The starting design is a nanobody against a tail fiber assembly protein from Serratia.

Target sequence: MKHLKKLKQYIPDNPALGVTVSYLCDEDGNDWYEKQKEFSPATVKIAYNKNGVVVAVSNDVSMLWPINLSVVELSLNEIPSNLSDSGDWVFDGLMLISRKYTDDECRNKAEKKKAQLIEDAYYLMKPLELADKHQMSTAEEKQKLVELEKYVVSLSRLETSSDQNIEWPVAP

Starting nanobody: EVQLVESGGGLVQTGDSLRLSCAASGSTVSFSPMAWFRQAPGKQRELVARVWSGGGTDYADFAKVRFTISRDTAKQTVYLQMSSLRPEDTAVYYCAVRIGRGEYWGQGTQVTVSS

Predicted complex (target, then binder):
Amino acid sequence: MKHLKKLKQYIPDNPALGVTVSYLCDEDGNDWYEKQKEFSPATVKIAYNKNGVVVAVSNDVSMLWPINLSVVELSLNEIPSNLSDSGDWVFDGLMLISRKYTDDECRNKAEKKKAQLIEDAYYLMKPLELADKHQMSTAEEKQKLVELEKYVVSLSRLETSSDQNIEWPVAP
Amino acid sequence: EVQLVESGGGLVQTGDSLRLSCAASGSTVSFSPMAWFRQAPGKQRELVARVWSGGGTDYADFAKVRFTISRDTAKQTVYLQMSSLRPEDTAVYYCAVRIGRGEYWGQGTQVTVSS
Repeated sequence: MKHLKKLKQYIPDNPALGVTVSYLCDEDGNDWYEKQKEFSPATVKIAYNKNGVVVAVSNDVSMLWPINLSVVELSLNEIPSNLSDSGDWVFDGLMLISRKYTDDECRNKAEKKKAQLIEDAYYLMKPLELADKHQMSTAEEKQKLVELEKYVVSLSRLETSSDQNIEWPVAP
Repeated sequence: EVQLVESGGGLVQTGDSLRLSCAASGSTVSFSPMAWFRQAPGKQRELVARVWSGGGTDYADFAKVRFTISRDTAKQTVYLQMSSLRPEDTAVYYCAVRIGRGEYWGQGTQVTVSS
């Protein structure tokens, strides 16, 4: 099992691949590009972060961009059939295990989504508000503005403090 | 040929939000990993957020809560939504794409957050 831990940018003594390449070394000083050829073409390569969370999966190690990540290869029979790079899996130093999100992590993801939806709505509202201010609104534009205002109010009142399914309002 | 053009930077106040955009050209860019980096005065360029070919994302610790990277593959555009901005977020923000072993960079867009 080839495993390179905590890859970070560095400047090699002899940058054989030129200046357009971000050179990386692991915690033991092994160069990422030199060590790529030691990975088997028959294995799956996993990039994981400092918390062990899997963020990239590839059969081709050269497709990884592992700045601030660790890379490990696993045989195909060690790979869960539903493995994904969407944060649902952790490498514990030996195997892949299913990740359970904490209540705090679920809350943070919901807060990010809520903030994004509100910002998107404000971008759509801005020209409609200007049209209304200058008495240039069509009936359709006035109706759309009302719908967006109600949507933002609904978003602002969503409870994101619990680990539950959130009923997201539908954007108008 | 790969070209990346950032936009959306500017001068804002603490607590404001900004959305950065990176328009990309080149047919292979849609399927390549893309990322936002930033460089504050006197500091090394640092990864902010990254989106992988399959749509997975990862973030620097400082960005996990306040920033969101997203990609519109039909428009070949990657976004960075920045919320609750602070003076320490002041930097030039760069879009980057990884194709093969090469990294390709945009010109950068300045974000300045006043107290």

Residues are numbered sequentially along each chain, not by an antibody scheme. Every structure and outcome here comes from prediction, with no binding measured.

The binder sits around Trp65, in a target loop, touching it with Pro33, Ala35, Phe37, Arg50, Trp52, Ala96, Arg98 and Glu103. Binder Arg50 hydrogen-bonds to that loop's backbone, Arg98 to target Tyr33, and Glu103 to target Ser22 and Trp65. Framework Asp61 forms a salt bridge with target Lys50. This design is the first baseline, the best so far against which each round is judged.

## Round 1

Carrying Y59W+R101Y+E103I, the binder is predicted to be greatly impaired relative to the baseline. No reliable pose emerges. Binder Tyr59 and Arg101 only graze the target, so the likeliest cost is at 103, where isoleucine cannot make glutamate's hydrogen bonds to target Ser22 and Trp65.

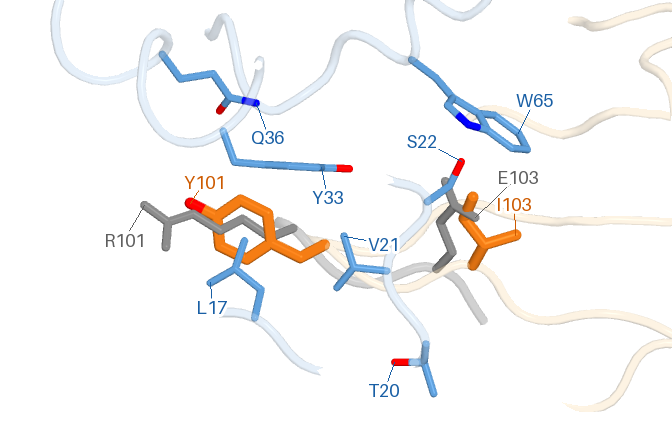
E103I and R101Y near target Leu17, Ser22 and Trp65, with old side chains gray, new ones orange and target residues blue. Dashes in these pictures mark polar contacts in a single prediction; the text goes by what most predictions agree on, which may be fewer bonds.

## Round 2

The predicted binding outlook for G56R+R98Y+E103H is strongly negative. The complex cannot be placed with confidence. Rings replace the flexible binder side chains that hydrogen-bond to target Tyr33, Ser22 and Trp65, and may fit poorly there.

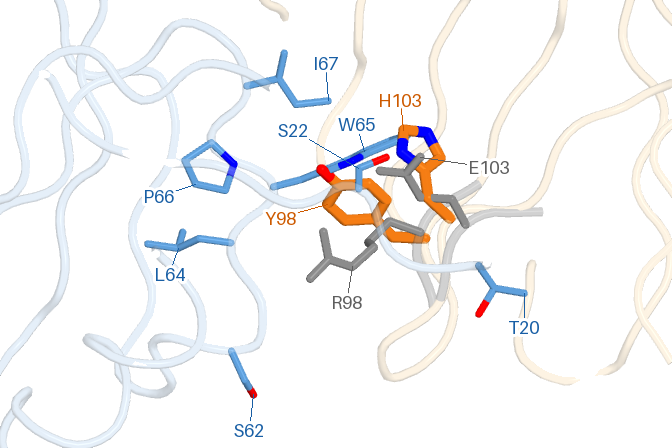
E103H and R98Y, laid onto the baseline pose, near target Ser22 and Trp65.

## Round 3

After Y59L+G100E+G102V, the binder is expected to hold the target far more loosely than the baseline does. Its pose is uncertain, and the old contacts, faint at most, do not explain why. CDR3 may need the backbone freedom of its glycines.

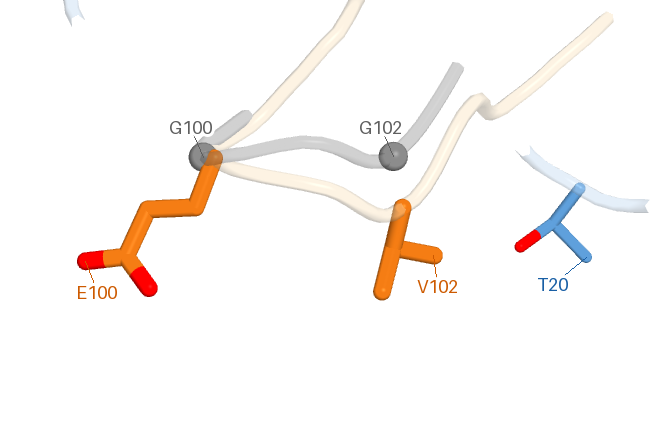
G100E and G102V, laid onto the baseline pose, near target Thr20.

## Round 4

With A35T+D58S+R98N, modelled binding falls far below the baseline. No dependable pose remains. The mutations enlarge binder Ala35 against target Trp65 and shorten the side chains meeting target Val55 and Tyr33; their effects cannot be separated.

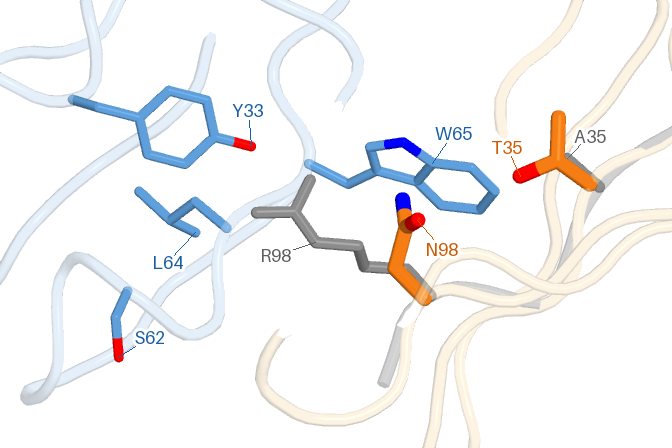
R98N and A35T, laid onto the baseline pose, near target Tyr33 and Trp65.

## Round 5

For P33V+R50K+R101K, the computed outlook is sharply unfavorable. The binding position is unresolved. Lysine keeps the charge of binder Arg50 but lacks its broad guanidinium group, which bonds to the backbone of target Trp65 and Ile67. Losing binder Pro33 may also disturb the contact with Trp65.

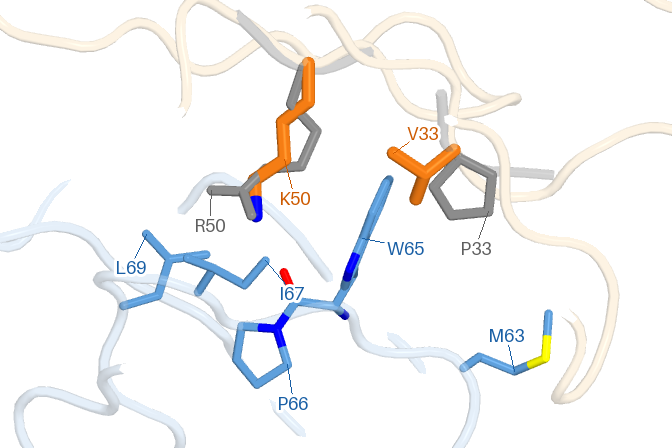
R50K and P33V, laid onto the baseline pose, near target Trp65 and Ile67.

## Round 6

After W52F+R98N+R101P, the binder is predicted to hold on far more tightly than the baseline does. Binder Phe52 gives up tryptophan's hydrogen bond to the target Val55 backbone and its contact with Leu64 and Trp65, resting on target Val55, Ala56 and Leu69, a nonpolar patch suited to a phenyl ring.

Binder Asn98 keeps arginine's contacts with target Tyr33 and Trp65, and Pro101 settles against target Leu17, Val21 and Tyr33. Binder Asp58 gains a hydrogen bond to target Asn49. The credit cannot be divided, and all three mutations enter the baseline.

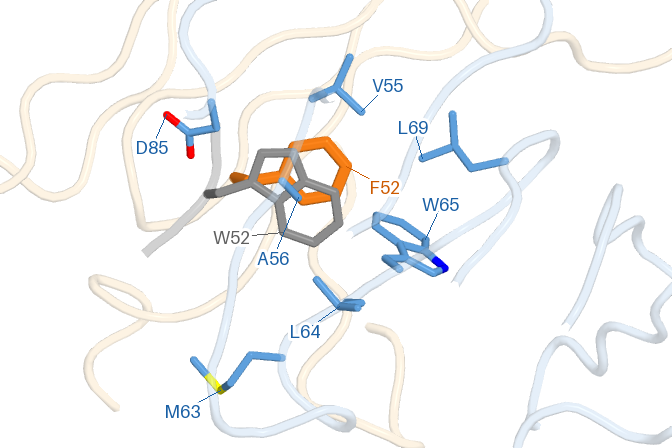
W52F beside target Val55, Ala56, Trp65 and Leu69.

## Round 7

Carrying S32A+F52W+P101R, the binder is weaker than the baseline in prediction. Binder Trp52 recovers its backbone hydrogen bond, but Asp58 loses target Asn49, and Arg101 makes no lasting contact in place of proline's. Binder position 32 still only brushes target Met63. The larger ring's extra contacts evidently do not offset the costs.

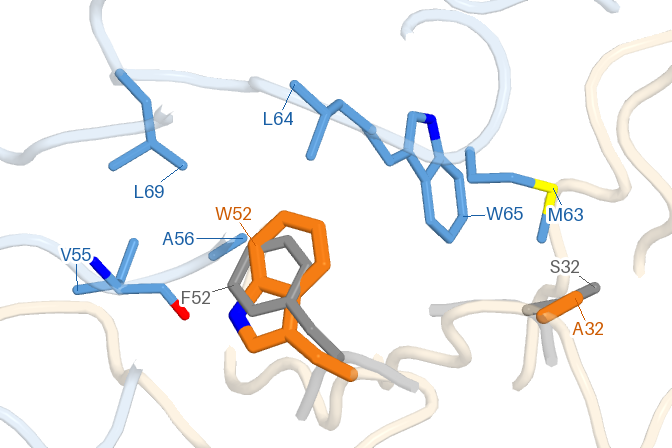
F52W and S32A near target Val55, Met63 and Trp65.

## Round 8

The predicted outlook for S32I+G55Y+A96M is strongly negative. No trustworthy pose is found. Every mutation adds bulk, so crowding is plausible, particularly where binder Ala96 already touches target Trp65.

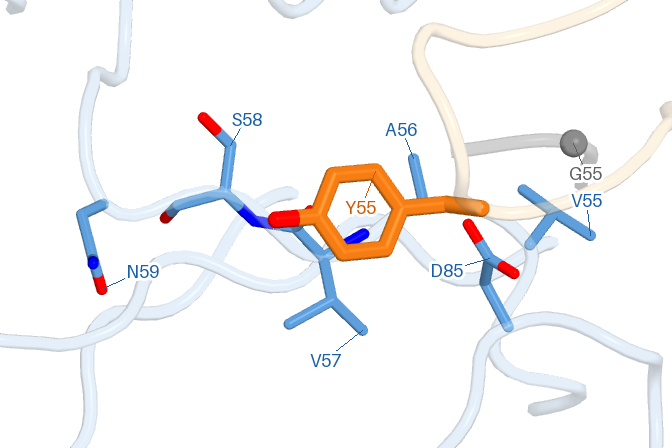
G55Y, laid onto the baseline pose, near target Val55 and Asp85.

## Round 9

After F52W+G54N+G55N, the modelled grip is far looser than the baseline's. Binder Asn54 gains a hydrogen bond to target Asp85, while Asn55 finds no stable partner. Trp52 again bonds to the target Val55 backbone, and again binder Asp58 loses target Asn49. Tryptophan is suspect, though removing the glycines may also strain CDR2.

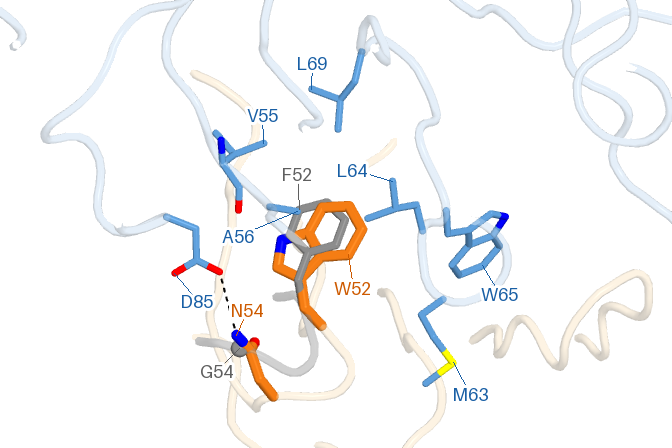
F52W and G54N near target Val55, Trp65 and Asp85.

## Round 10

With G55N+A96P+V97L, predicted binding is much poorer than the baseline's. Binder Asn55 stays marginal. Pro96 still meets target Trp65, but Leu97 loses valine's faint contact, and binder Ala35, Arg50 and Glu103 each lose an interaction with that tryptophan. Reshaping the base of CDR3 seems to unsettle its pocket.

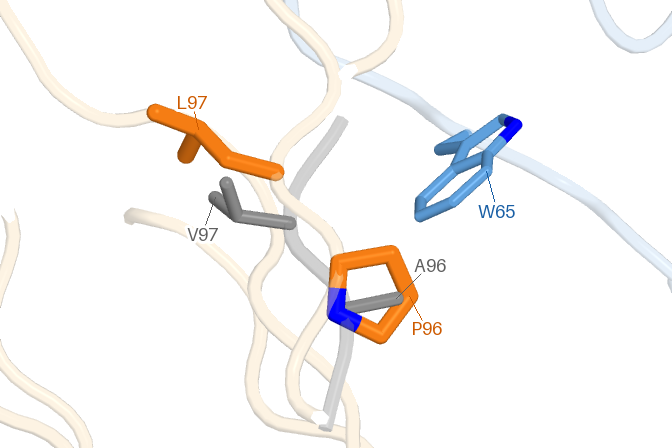
A96P and V97L beside target Trp65.

## Round 11

The computed outlook for S32N+G55S+E103S is neutral, and the baseline stays. Binder Ser103 is too short to keep glutamate's hydrogen bonds to target Ser22 and Trp65, and Asp58 loses target Asn49. Meanwhile binder Ser55 bonds to target Asp85 and Ser86, and Asn32 remains peripheral. Gains and losses may cancel; either way, Glu103 is not indispensable.

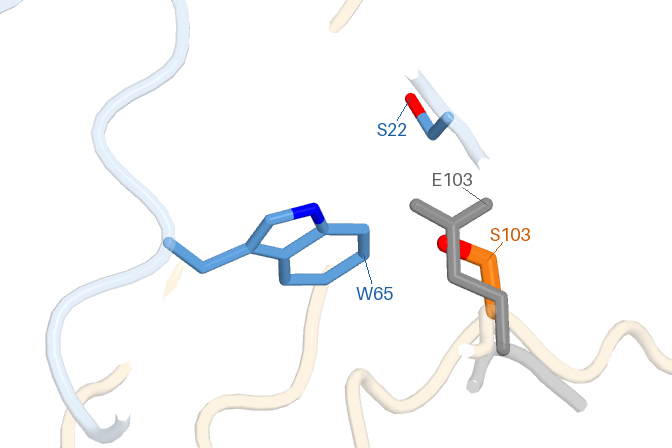
E103S near target Ser22 and Trp65.

## Round 12

After P33F+R50L+V97M, the binder is expected to hold on far more weakly than the baseline does. It has no well-defined pose. Leucine cannot supply binder Arg50's hydrogen bonds to the target backbone, and Phe33 may crowd target Trp65.

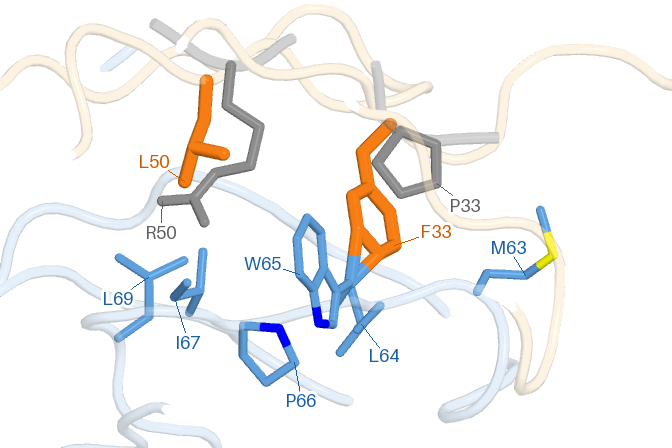
R50L and P33F, laid onto the baseline pose, near target Trp65 and Ile67.

## Round 13

Carrying F31Y+S53G+P101R, the binder is predicted to improve on the baseline. Binder Tyr31 only skims target Met63, as phenylalanine did, and position 53 still makes no lasting contact. Arg101 keeps target Leu17, gives up Val21 and Tyr33, and hydrogen-bonds through its backbone to target Thr20. Binder Glu103 adds a backbone-to-backbone bond with Thr20.

Arginine made no such bond in round 7, so the surrounding residues appear to matter. All three mutations are carried forward.

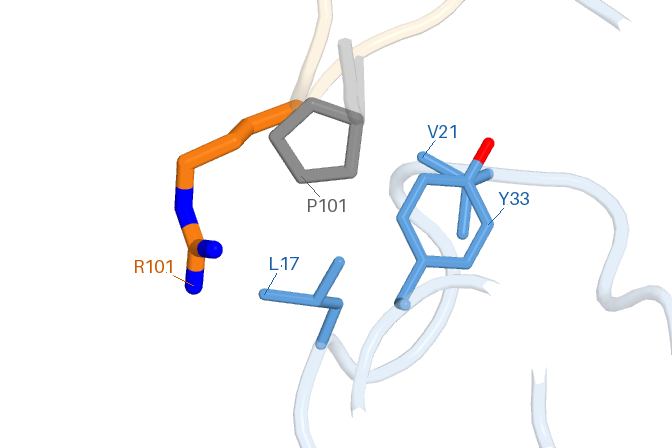
P101R near target Leu17, Val21 and Tyr33.

## Round 14

For A35V+R50Y+A96I, the predicted outlook is strongly negative. Binder Tyr50 keeps the hydrogen bonds to the target backbone, and Val35 and Ile96 still touch target Trp65. However, binder Pro33 loses target Trp65, Leu47 loses target Ile67, and Asn98 loses target Tyr33. The larger pocket lining may push the partners apart.

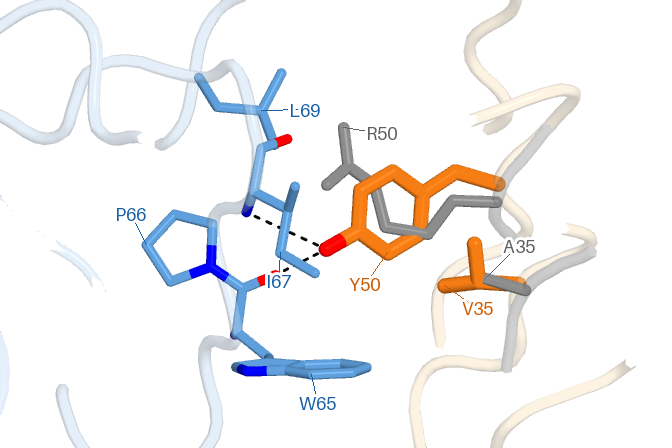
R50Y and A35V beside target Trp65, Ile67 and Leu69.

## Round 15

After S32D+T57A+E103I, the modelled hold is far looser than the baseline's. Binder Asp32 leans on target Met63 and position 57 stays marginal. Ile103 retains contact with target Trp65 but none of glutamate's hydrogen bonds. Binder Leu47 and Asn98 also lose target Ile67 and Tyr33, suggesting a wider shift.

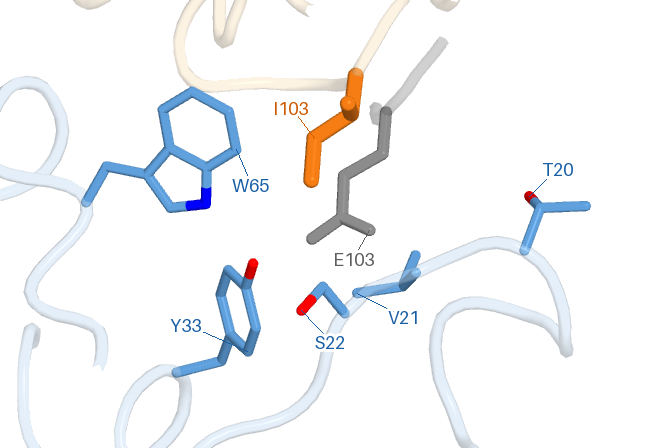
E103I near target Thr20, Ser22 and Trp65.

## Round 16

With V97L+N98Y+E103Q, computed binding drops far below the baseline. Binder Tyr98 lies against target Leu64 and Trp65 but loses the bond to target Tyr33, and Leu97 loses touch. Gln103 still bonds to target Ser22, but not to Thr20 or Trp65. Binder Pro33 leaves target Met63, and Phe37 and Leu47 leave target Ile67. A salt bridge from binder Arg19 to target Asp120 and contact between Arg101 and target Tyr33 do not compensate.

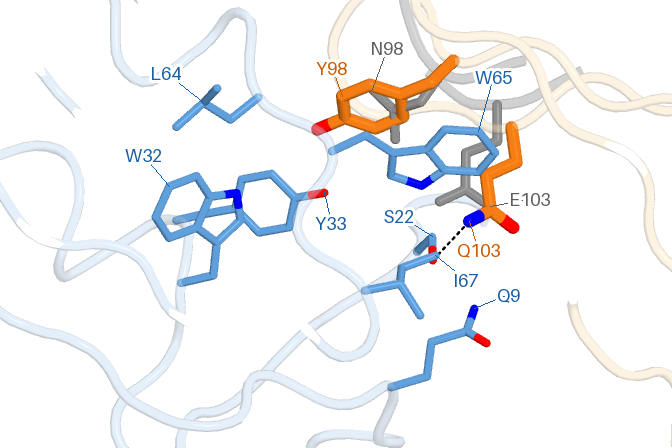
E103Q and N98Y near target Ser22, Tyr33 and Trp65.

## Round 17

The predicted outlook for G54D+G56D+R101S is sharply unfavorable. No credible pose results. The new aspartates replace binder glycines beside target Asp85, where like charges probably repel, and serine is unlikely to match Arg101's contact with target Leu17.

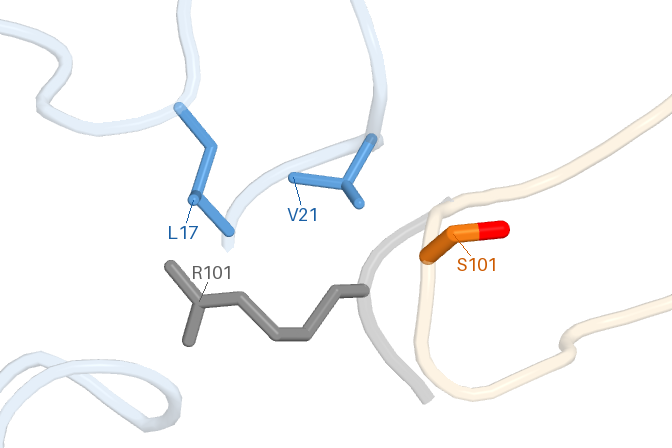
R101S, laid onto the baseline pose, near target Leu17 and Val21.

## Round 18

After Y31F+D58S+E103Q, the binder is expected to hold on far more loosely than the baseline does. Its placement is uncertain. Binder position 31 contributes little contact, but Ser58 may not reach target Asn49, and Gln103 kept only part of glutamate's bonding in round 16.

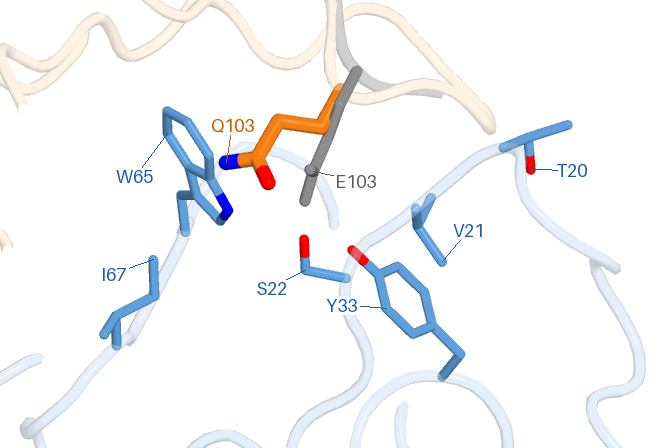
E103Q, laid onto the baseline pose, near target Thr20, Ser22 and Trp65.

## The final design and what the target favors

The best design is the baseline from round 13, which differs from the start by F31Y+W52F+S53G+R98N. It is predicted to bind far better, with a confidently modelled interface.

Final nanobody: EVQLVESGGGLVQTGDSLRLSCAASGSTVSYSPMAWFRQAPGKQRELVARVFGGGGTDYADFAKVRFTISRDTAKQTVYLQMSSLRPEDTAVYYCAVNIGRGEYWGQGTQVTVSS

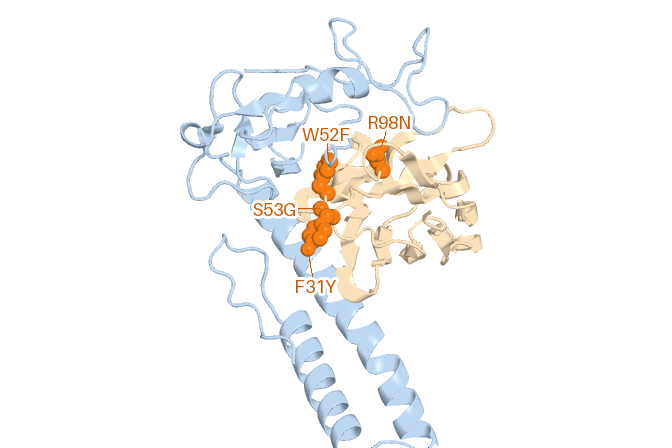
The final complex, target pale blue and binder pale orange, with side chains that differ from the start as orange spheres.

No mutation was tried alone, so preferences at single positions are inferences. The predictions favor a close-fitting pocket for target Trp65, lined by binder Pro33, Phe37 and the small Ala35 and Ala96. Binder Arg50 bonds to the target loop's backbone, while Phe37 and Leu47 cover target Ile67.

In CDR2, they favor Phe52 over tryptophan against target Val55, Ala56 and Leu69, with Asp58 reaching target Asn49. Target Asp85 accommodates glycines nearby, and apparently serine at binder position 55. In CDR3, they favor the compact, polar Asn98 for target Tyr33, and Glu103 for target Thr20, Ser22 and Trp65, with serine the only replacement seen without a net loss. Binder position 101 can meet target Leu17 with arginine or proline. The framework contacts with target Lys50 and Lys112 persist but are untested.

The predictions disfavor added bulk around target Trp65, replacing binder Arg50 or Val97, tyrosine at 98, and acidic side chains beside target Asp85. A new hydrogen bond or salt bridge seems worth little if the fit around the target's Trp65 loop suffers.